# Designing a minibinder against a PH domain-containing protein

Target, a PH domain-containing protein: GNNGPITAPITEPPISASLAGGRVKTWKRRWFILTDNCLYYFEYTTDKEPRGIIPLENLSIREVEDPRKPNCFELYIPNNKGQLIKACKTEADGRVVEGNHMVYRISAPTQEEKDEWIKSIKAAVSVDPFYEMLAARKKRISVKKKQEQA

Starting binder: SMEELEKLAKRNKELKSQVRKALLGGPRESFENLVIAFTQVRDRLKELVKDDFTGKDEAAIRDIEKNIGFIKGILQ

Structure prediction before any mutation:
Amino acid sequence: GNNGPITAPITEPPISASLAGGRVKTWKRRWFILTDNCLYYFEYTTDKEPRGIIPLENLSIREVEDPRKPNCFELYIPNNKGQLIKACKTEADGRVVEGNHMVYRISAPTQEEKDEWIKSIKAAVSVDPFYEMLAARKKRISVKKKQEQA
Amino acid sequence: SMEELEKLAKRNKELKSQVRKALLGGPRESFENLVIAFTQVRDRLKELVKDDFTGKDEAAIRDIEKNIGFIKGILQ
């Protein structure tokens, strides 16, 4: 099996996109890796540690229009009352701190990439392989019961 | 048993949550302990499913191994 350490996003091609939503609403170029439930972003492709980590649990995705950047979507908390998204990021001095974003707006280079981002994030949030395995085993038990009754 | 598998799934979810908390400022030791804990979950899952192994069992095991690999990458 593949037991090597994750030393960088080398094994998956990073996706270049722009990110906004911090205190100063400026666009920053970031490199992104999507895992099961988290979106990791890096300042440079050679970095060993992410610049920030966005857990996707309890977040939703919406398409948005931005006057400066094309192909935009946002990660947000549904029915939010001013809460910051529960995330973390690394400061210049190496400290890991809480993220300071109420939303994360991402601009993809093309509409095709935007559509793939949205599709992939939705799939990642709604799929947990462990619970998928449990559901399949529960279904097998239910089918056996119906066959025994029939 | 399904009861044991359900307890293991709950444990796995708790460990994923602990990884996120550790990323918010946990010490290196927390990541080391999480590698151990995920490994225990993986090994127990393998034991519980060995006599009736399916593709979805394999996917669940691979997911745990991805988490272990990710944490080990952070520790380097």

Nothing was measured: all structures and effects on binding were computed predictions.

## The target's strands and helix

The first mutant combined Ser17Gln and Arg20Tyr in binder helix 1. Ser17 had no steady partner, while Arg20 touched target Pro55 and paired with target Glu57. The prediction classed the pair as strongly affinity-enhancing. Tyr20 lay against target Cys38 and Pro55, Gln17 made only glancing contacts, and binder Lys21 reached target Val96. An aromatic ring plausibly suited this nonpolar patch, although neither mutation was tested alone. This mutant became the incumbent, the base for further changes.

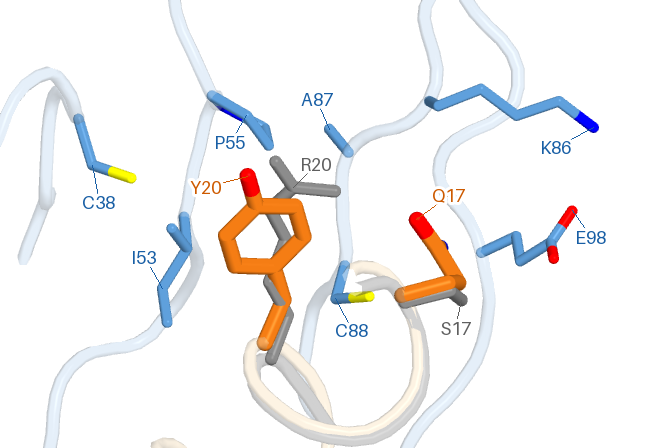
Arg20Tyr and Ser17Gln (old side chains gray, new orange) near target Cys38, Pro55 and Lys86 (blue). Only one of the repeated predictions is pictured each time, with dashes for its possible hydrogen bonds; some don't hold up in repeat predictions, and the text doesn't count them.

Phe31Asn replaced a helix 2 residue resting on target Ile6, and Asp63Asn neutralized a helix 3 acid beside target Glu57, Asp128 and Pro129. The model expected binding to fall sharply. Asn63 still touched target Pro129, but Asn31 had no partner. The lost hydrophobic contact may have outweighed any relief of charge repulsion.

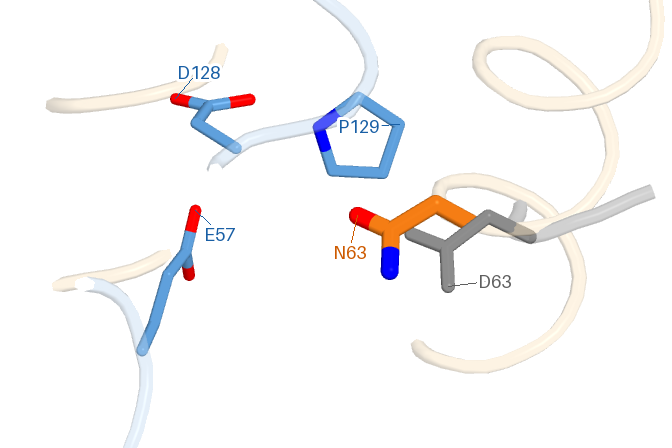
Asp63Asn with target Glu57, Asp128 and Pro129.

Val41Ala and Leu45Lys changed helix 2 residues that respectively grazed and pressed on target Phe130, while Asp63Glu lengthened the acid near target Asp128. The predicted effect on binding was severely detrimental. The binder could not be placed reliably, so new contacts were unknown. A cavity and a charge beside an aromatic ring were plausible causes.

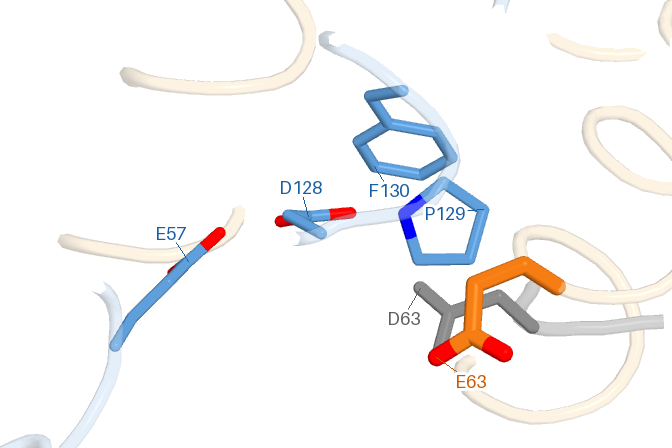
Asp63Glu with target Glu57, Asp128, Pro129 and Phe130.

Lys13His, Tyr20Ser and Leu24Gln altered helix 1. Lys13 had touched target Tyr131, and Tyr20 target Cys38 and Pro55. Leu24 had occupied a pocket formed by target Pro50, Gly52, Ile53, Cys88, Lys89 and Val96. This variant lost much of its predicted affinity. The binder shifted, with Gln24 moving to target Lys86, probably because the polar replacements could not hold the nonpolar strand surface.

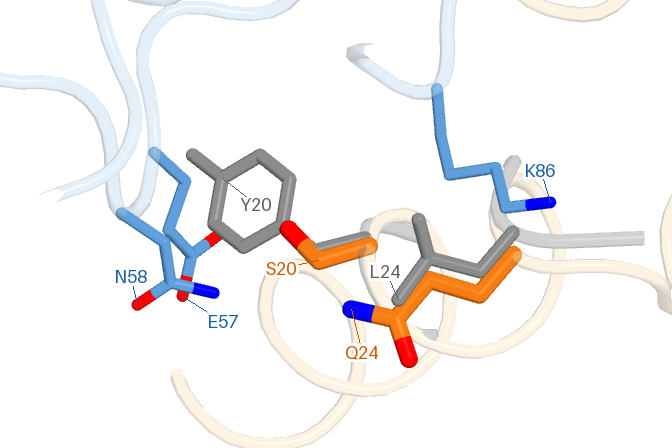
Leu24Gln and Tyr20Ser with target Glu57, Asn58 and Lys86.

Leu5Tyr and Leu8Met lay early in helix 1, where Leu5 brushed the target helix and Leu8 met target Phe130. The prediction was roughly affinity-neutral, and the incumbent stayed. Tyr5 reached target Met133 and Arg137, while Met8 kept target Phe130, suggesting that this surface tolerated other large, mostly nonpolar side chains.

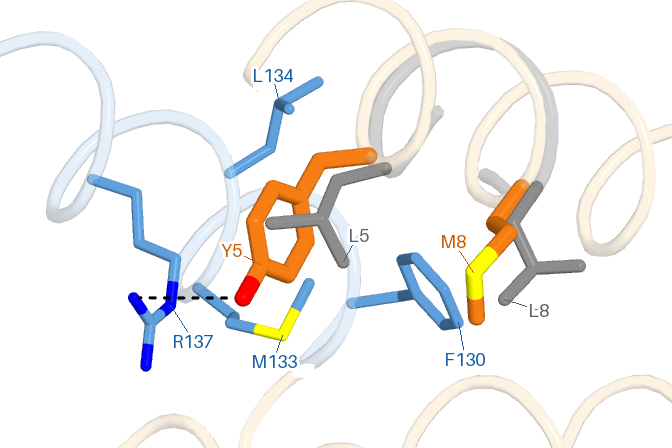
Leu5Tyr and Leu8Met with target Phe130, Met133 and Arg137.

Leu24Phe enlarged the pocket residue, and Asp57Lys reversed a helix 3 charge paired with target Arg137. Binding was expected to drop steeply. Phe24 kept the pocket contacts and added target Thr90, but binder Lys57 and Asp52 both ended up without bonds to target Arg137. Repulsion there or crowding in the pocket could have been responsible.

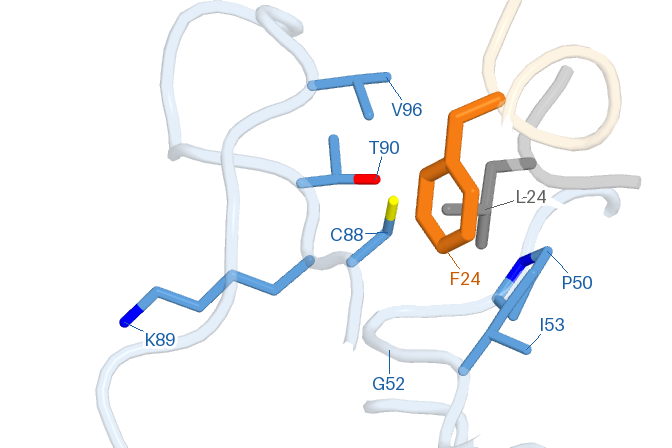
Leu24Phe with target Ile53, Cys88, Thr90 and Val96.

## The binder's loops and third helix

Pro27Ser changed a loop residue with no steady contact, and Asp63Gln removed the charge near target Glu57 and Asp128. The computed effect was about neutral, and neither was kept. Gln63 hydrogen-bonded to target Glu57 and stayed on target Pro129, but this apparently better pairing brought no clear benefit.

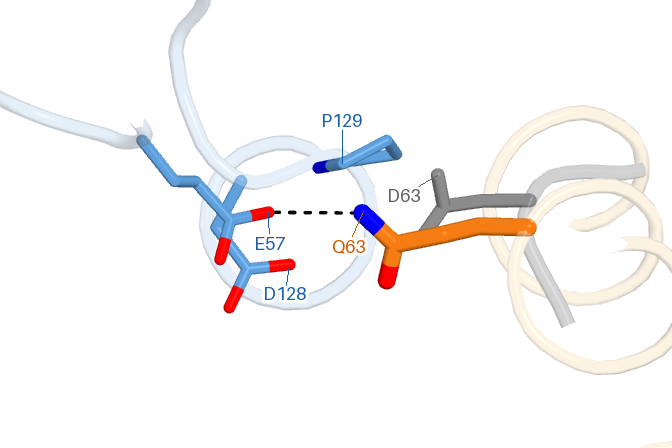
Asp63Gln with target Glu57, Asp128 and Pro129.

Ser30Thr in helix 2 and Phe53Pro in the following loop replaced residues without steady target contacts. The variant gained predicted affinity and became the incumbent. Pro53 only grazed target Arg137, and Thr30 remained free. Elsewhere, binder Gln17 hydrogen-bonded to the target's Glu98 and Lys86 backbone, and binder Leu45 reached target Met133. Proline may have stiffened the loop, but direct contacts explained little.

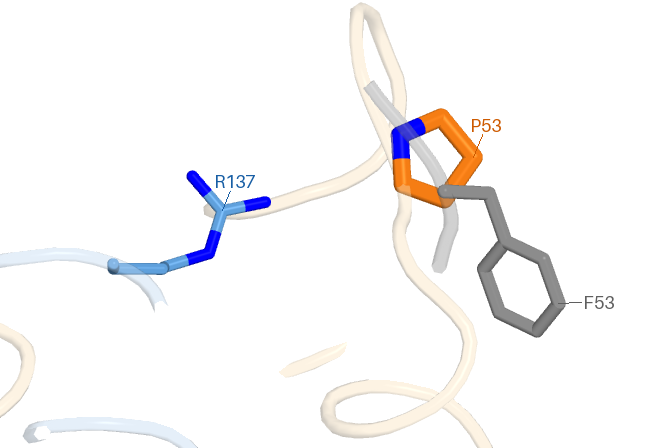
Phe53Pro with target Arg137.

Lys13Gln, Ala60Val and Asp63Gln came together. Lys13 had brushed target Tyr131, Ala60 had touched target Met133, and Asp63 still faced the target's acids. The prediction marked the set as affinity-enhancing, and it was carried forward. Val60 spanned target Pro129, Phe130 and Met133, Gln63 bonded to target Glu57, and Gln13 had no partner. Given the earlier neutral mutant containing Gln63, fuller packing by valine was a likely but unproven explanation.

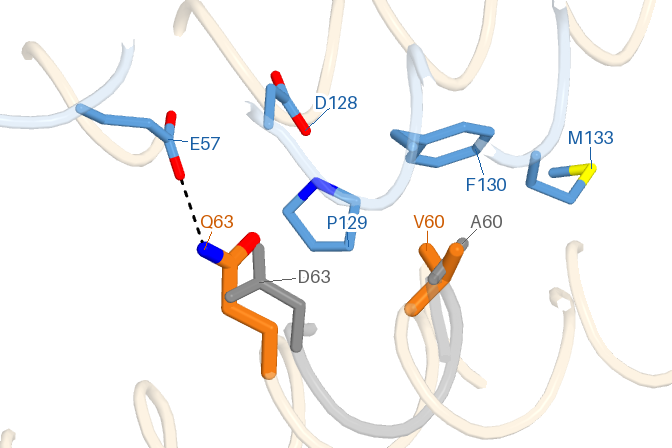
Ala60Val and Asp63Gln with target Glu57, Pro129, Phe130 and Met133.

## The pocket, its rim and the target's N-terminal loop

Ala9Gln, Gln17Asp and Lys21Trp all fell in helix 1. Ala9 had touched target Phe130, Gln17 had skimmed target Lys86, and Lys21 had crossed target Cys88 and Val96 to pair with target Glu98. The model expected binding to fall. Gln9 bonded to target Asp128 and Asp17 to target Lys86, while Trp21 covered the rim without a salt bridge. Binder Leu45 lost target Phe130, so the new contacts may have disturbed existing packing.

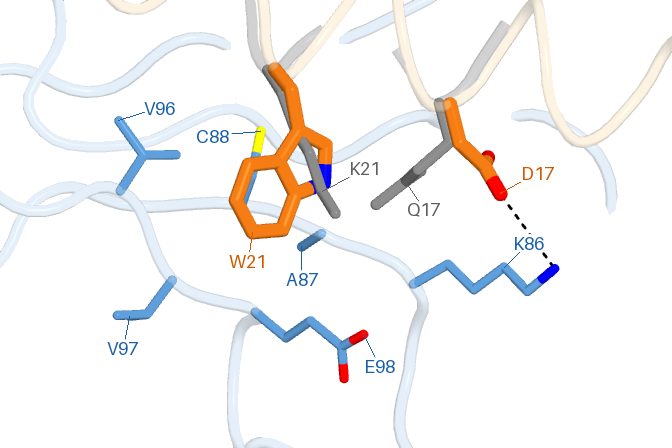
Lys21Trp and Gln17Asp with target Lys86, Cys88, Val96 and Glu98.

Lys21His and Asp57Pro replaced the salt-bridge partners of target Glu98 and Arg137, respectively. The predicted effect was essentially neutral, leaving the incumbent in place. His21 retained target Cys88 and Val96, and Pro57 met target Met133. Neither salt bridge appeared indispensable.

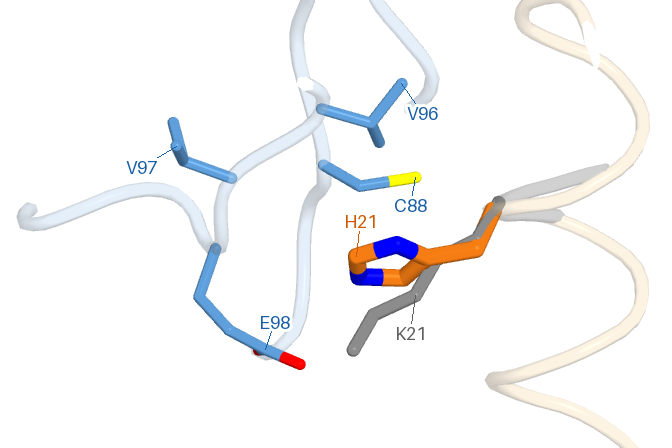
Lys21His with target Cys88, Val96 and Glu98.

In helix 3, Gln63Lys replaced the hydrogen-bond partner of target Glu57, and Ile74Phe enlarged a residue on target Ile6. The variant suffered a large loss of modelled affinity. Lys63 kept only target Pro129, while Phe74 spread along target Ile6 to Pro9. The missing hydrogen bond or the ring's bulk may have mattered, but the contacts did not settle which.

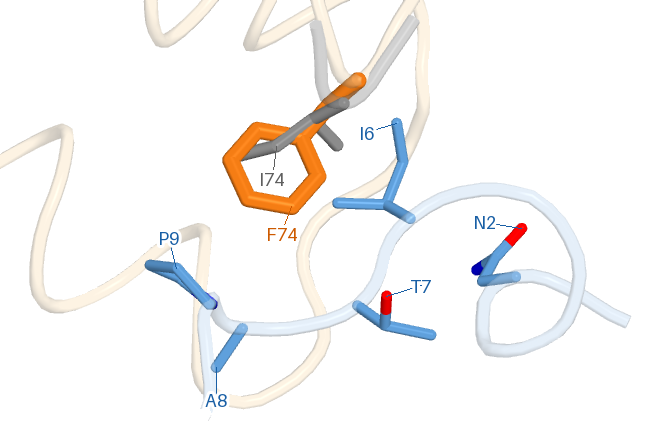
Ile74Phe with target Ile6, Thr7, Ala8 and Pro9.

Leu24Tyr changed the pocket residue, and Leu75Thr a helix 3 residue with no steady contact. The pair was predicted to be strongly affinity-reducing. The binder shifted, and neither new side chain held the target. The pocket probably could not accommodate a ring tipped with a hydroxyl.

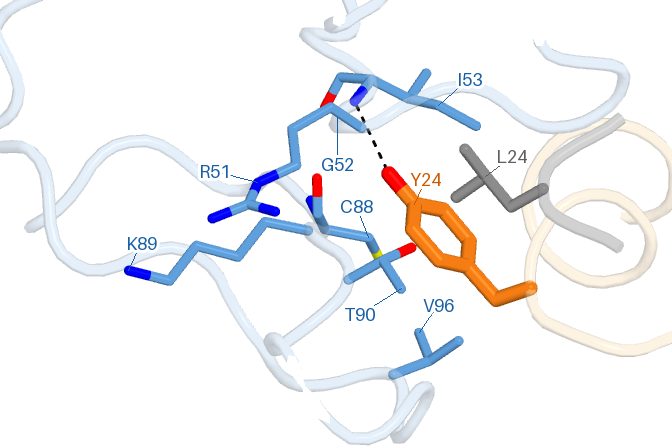
Leu24Tyr with target Gly52, Ile53, Cys88 and Val96.

Tyr20Lys, Leu24Glu and Thr54Asp introduced charges. Tyr20 had covered target Cys38, Ile53 and Pro55, Leu24 had filled the pocket, and loop residue Thr54 had touched target Arg137. Binding was expected to decline greatly. Asp54 paired with target Arg140, but the binder moved, leaving Lys20 near target Glu57 and Glu24 in a backbone hydrogen bond with target Asn79. Burying charges on the strands was presumably too costly.

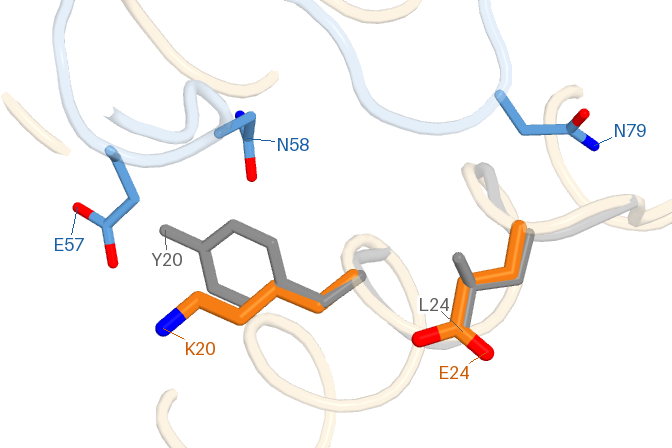
Leu24Glu and Tyr20Lys with target Glu57, Asn58 and Asn79.

## The flanks of the interface

Leu5Phe, Lys56Ile and Ile74Ser altered helices 1 and 3. Leu5 had touched target Arg137, Lys56 target Met133 and Ala136, and Ile74 target Ile6. The computed effect was highly detrimental. Phe5 and Ile56 both met target Met133, but Ser74 had no partner and the binder loop lost bonds to target Arg137 and Arg140. Either loss could have contributed.

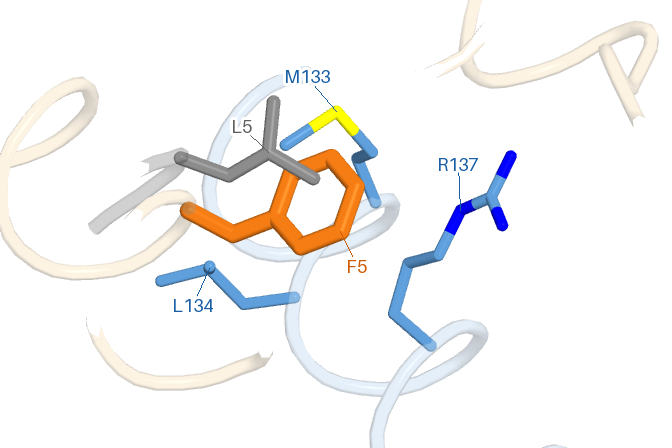
Leu5Phe with target Met133, Leu134 and Arg137.

Leu23Ser replaced a helix 1 residue lying on target Tyr40 and Ile53, while Ala59Val and Phe70His changed light helix 3 contacts with target Pro129 and Tyr40, respectively. The variant lost predicted affinity. All the new side chains merely skimmed the target, which pointed to the missing leucine packing as a likely cause.

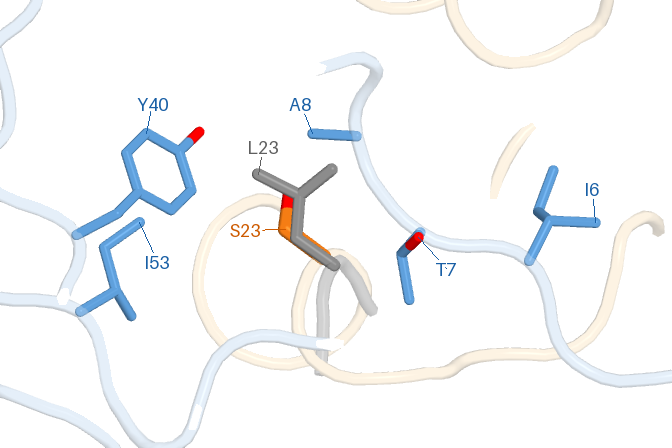
Leu23Ser with target Ile6, Tyr40 and Ile53.

Lys16Ser, Tyr20Arg and Lys66Tyr followed. Lys16 had paired with target Glu57 and Asp128, Tyr20 had covered the patch around target Pro55, and Lys66 had paired with target Asp36. The prediction labelled the set strongly affinity-reducing. Ser16 had no partner, Arg20 kept only target Cys38, and Tyr66 grazed target Gly4. Lost charge pairing and thinner packing probably both counted.

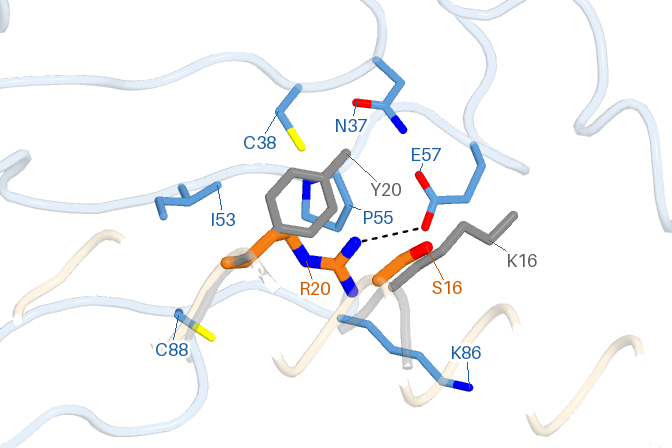
Tyr20Arg and Lys16Ser with target Cys38, Pro55 and Glu57.

Asp57Met removed a salt bridge to target Arg137, and Phe70Trp enlarged a ring that brushed target Tyr40. The model expected binding to hold, and the incumbent was retained. Trp70 remained peripheral, while Met57 settled on target Met133, perhaps offsetting the lost charge pair.

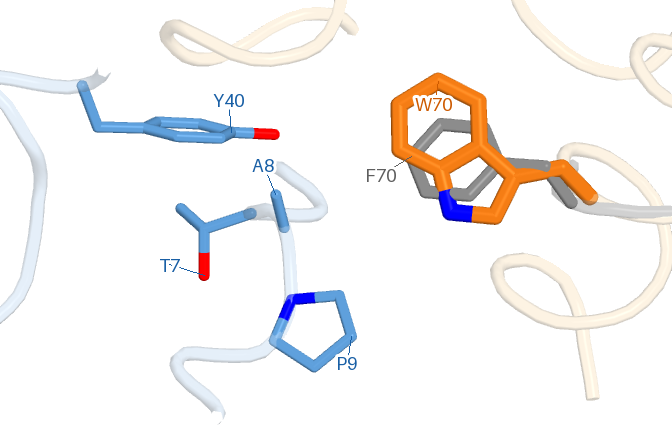
Phe70Trp with target Thr7, Ala8, Pro9 and Tyr40.

Lys16Ile and Lys66Met replaced the lysines facing target Glu57, Asp128 and Asp36. The predicted effect was very unfavorable. Ile16 only grazed target Glu57, and Met66 target Gly4 and Pro5. With binder Tyr20 unchanged, this suggested that at least one of these positive charges mattered.

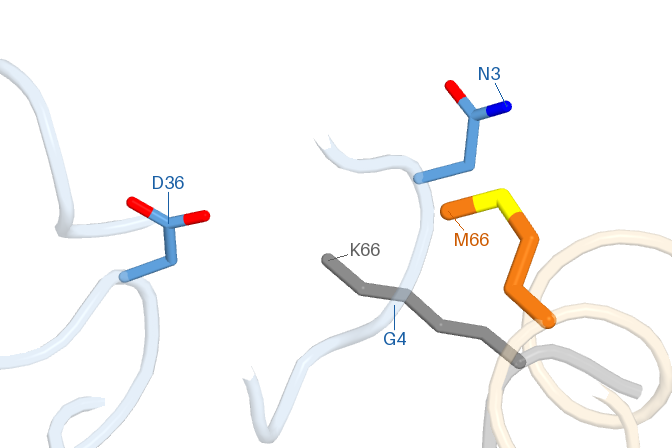
Lys66Met with target Asn3, Gly4 and Asp36.

## The whole interface

The best design carried Lys13Gln, Ser17Gln, Arg20Tyr, Ser30Thr, Phe53Pro, Ala60Val and Asp63Gln. It was predicted to bind far better than the start, with a confidently modelled interface.

Its sequence: SMEELEKLAKRNQELKQQVYKALLGGPRETFENLVIAFTQVRDRLKELVKDDPTGKDEAVIRQIEKNIGFIKGILQ

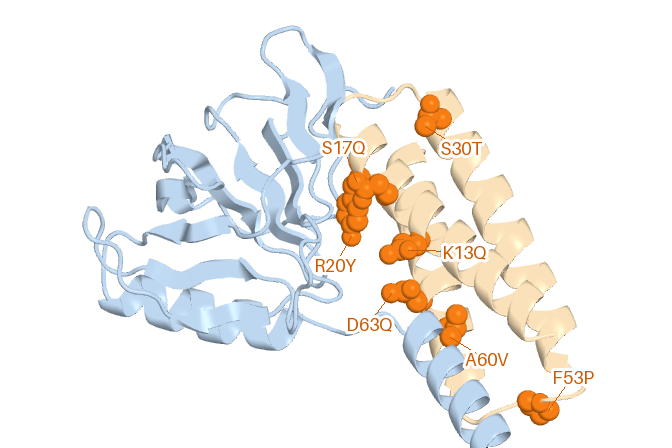
The final complex, with the target pale blue, the binder pale orange and mutated side chains as orange spheres.

The predictions favored a binder covering two nonpolar surfaces. On the target's strands, this meant an aromatic residue at binder position 20 and leucines at 23 and 24. Around target Phe130 and Met133, it meant hydrophobic side chains at binder positions 8, 45 and 60. Binder Phe31 and Ile74 added nonpolar contacts with target Ile6.

At the edges, the predictions favored binder Lys16 and Lys66 opposite the target's acids, uncharged Gln63 beside target Glu57, and a loop with Asp52 and Pro53 facing target Arg137 and Arg140. Binder positions 5, 21, 57 and 70 tolerated some substitutions.

Because mutations came in groups, individual assignments remained inferences. Within that limit, the predictions argued against polar or aromatic replacements for binder Leu24, small or charged residues at 20, polar residues at 23, 31 or 74, lysine at 45, 57 or 63, and removing the positive charges at both 16 and 66.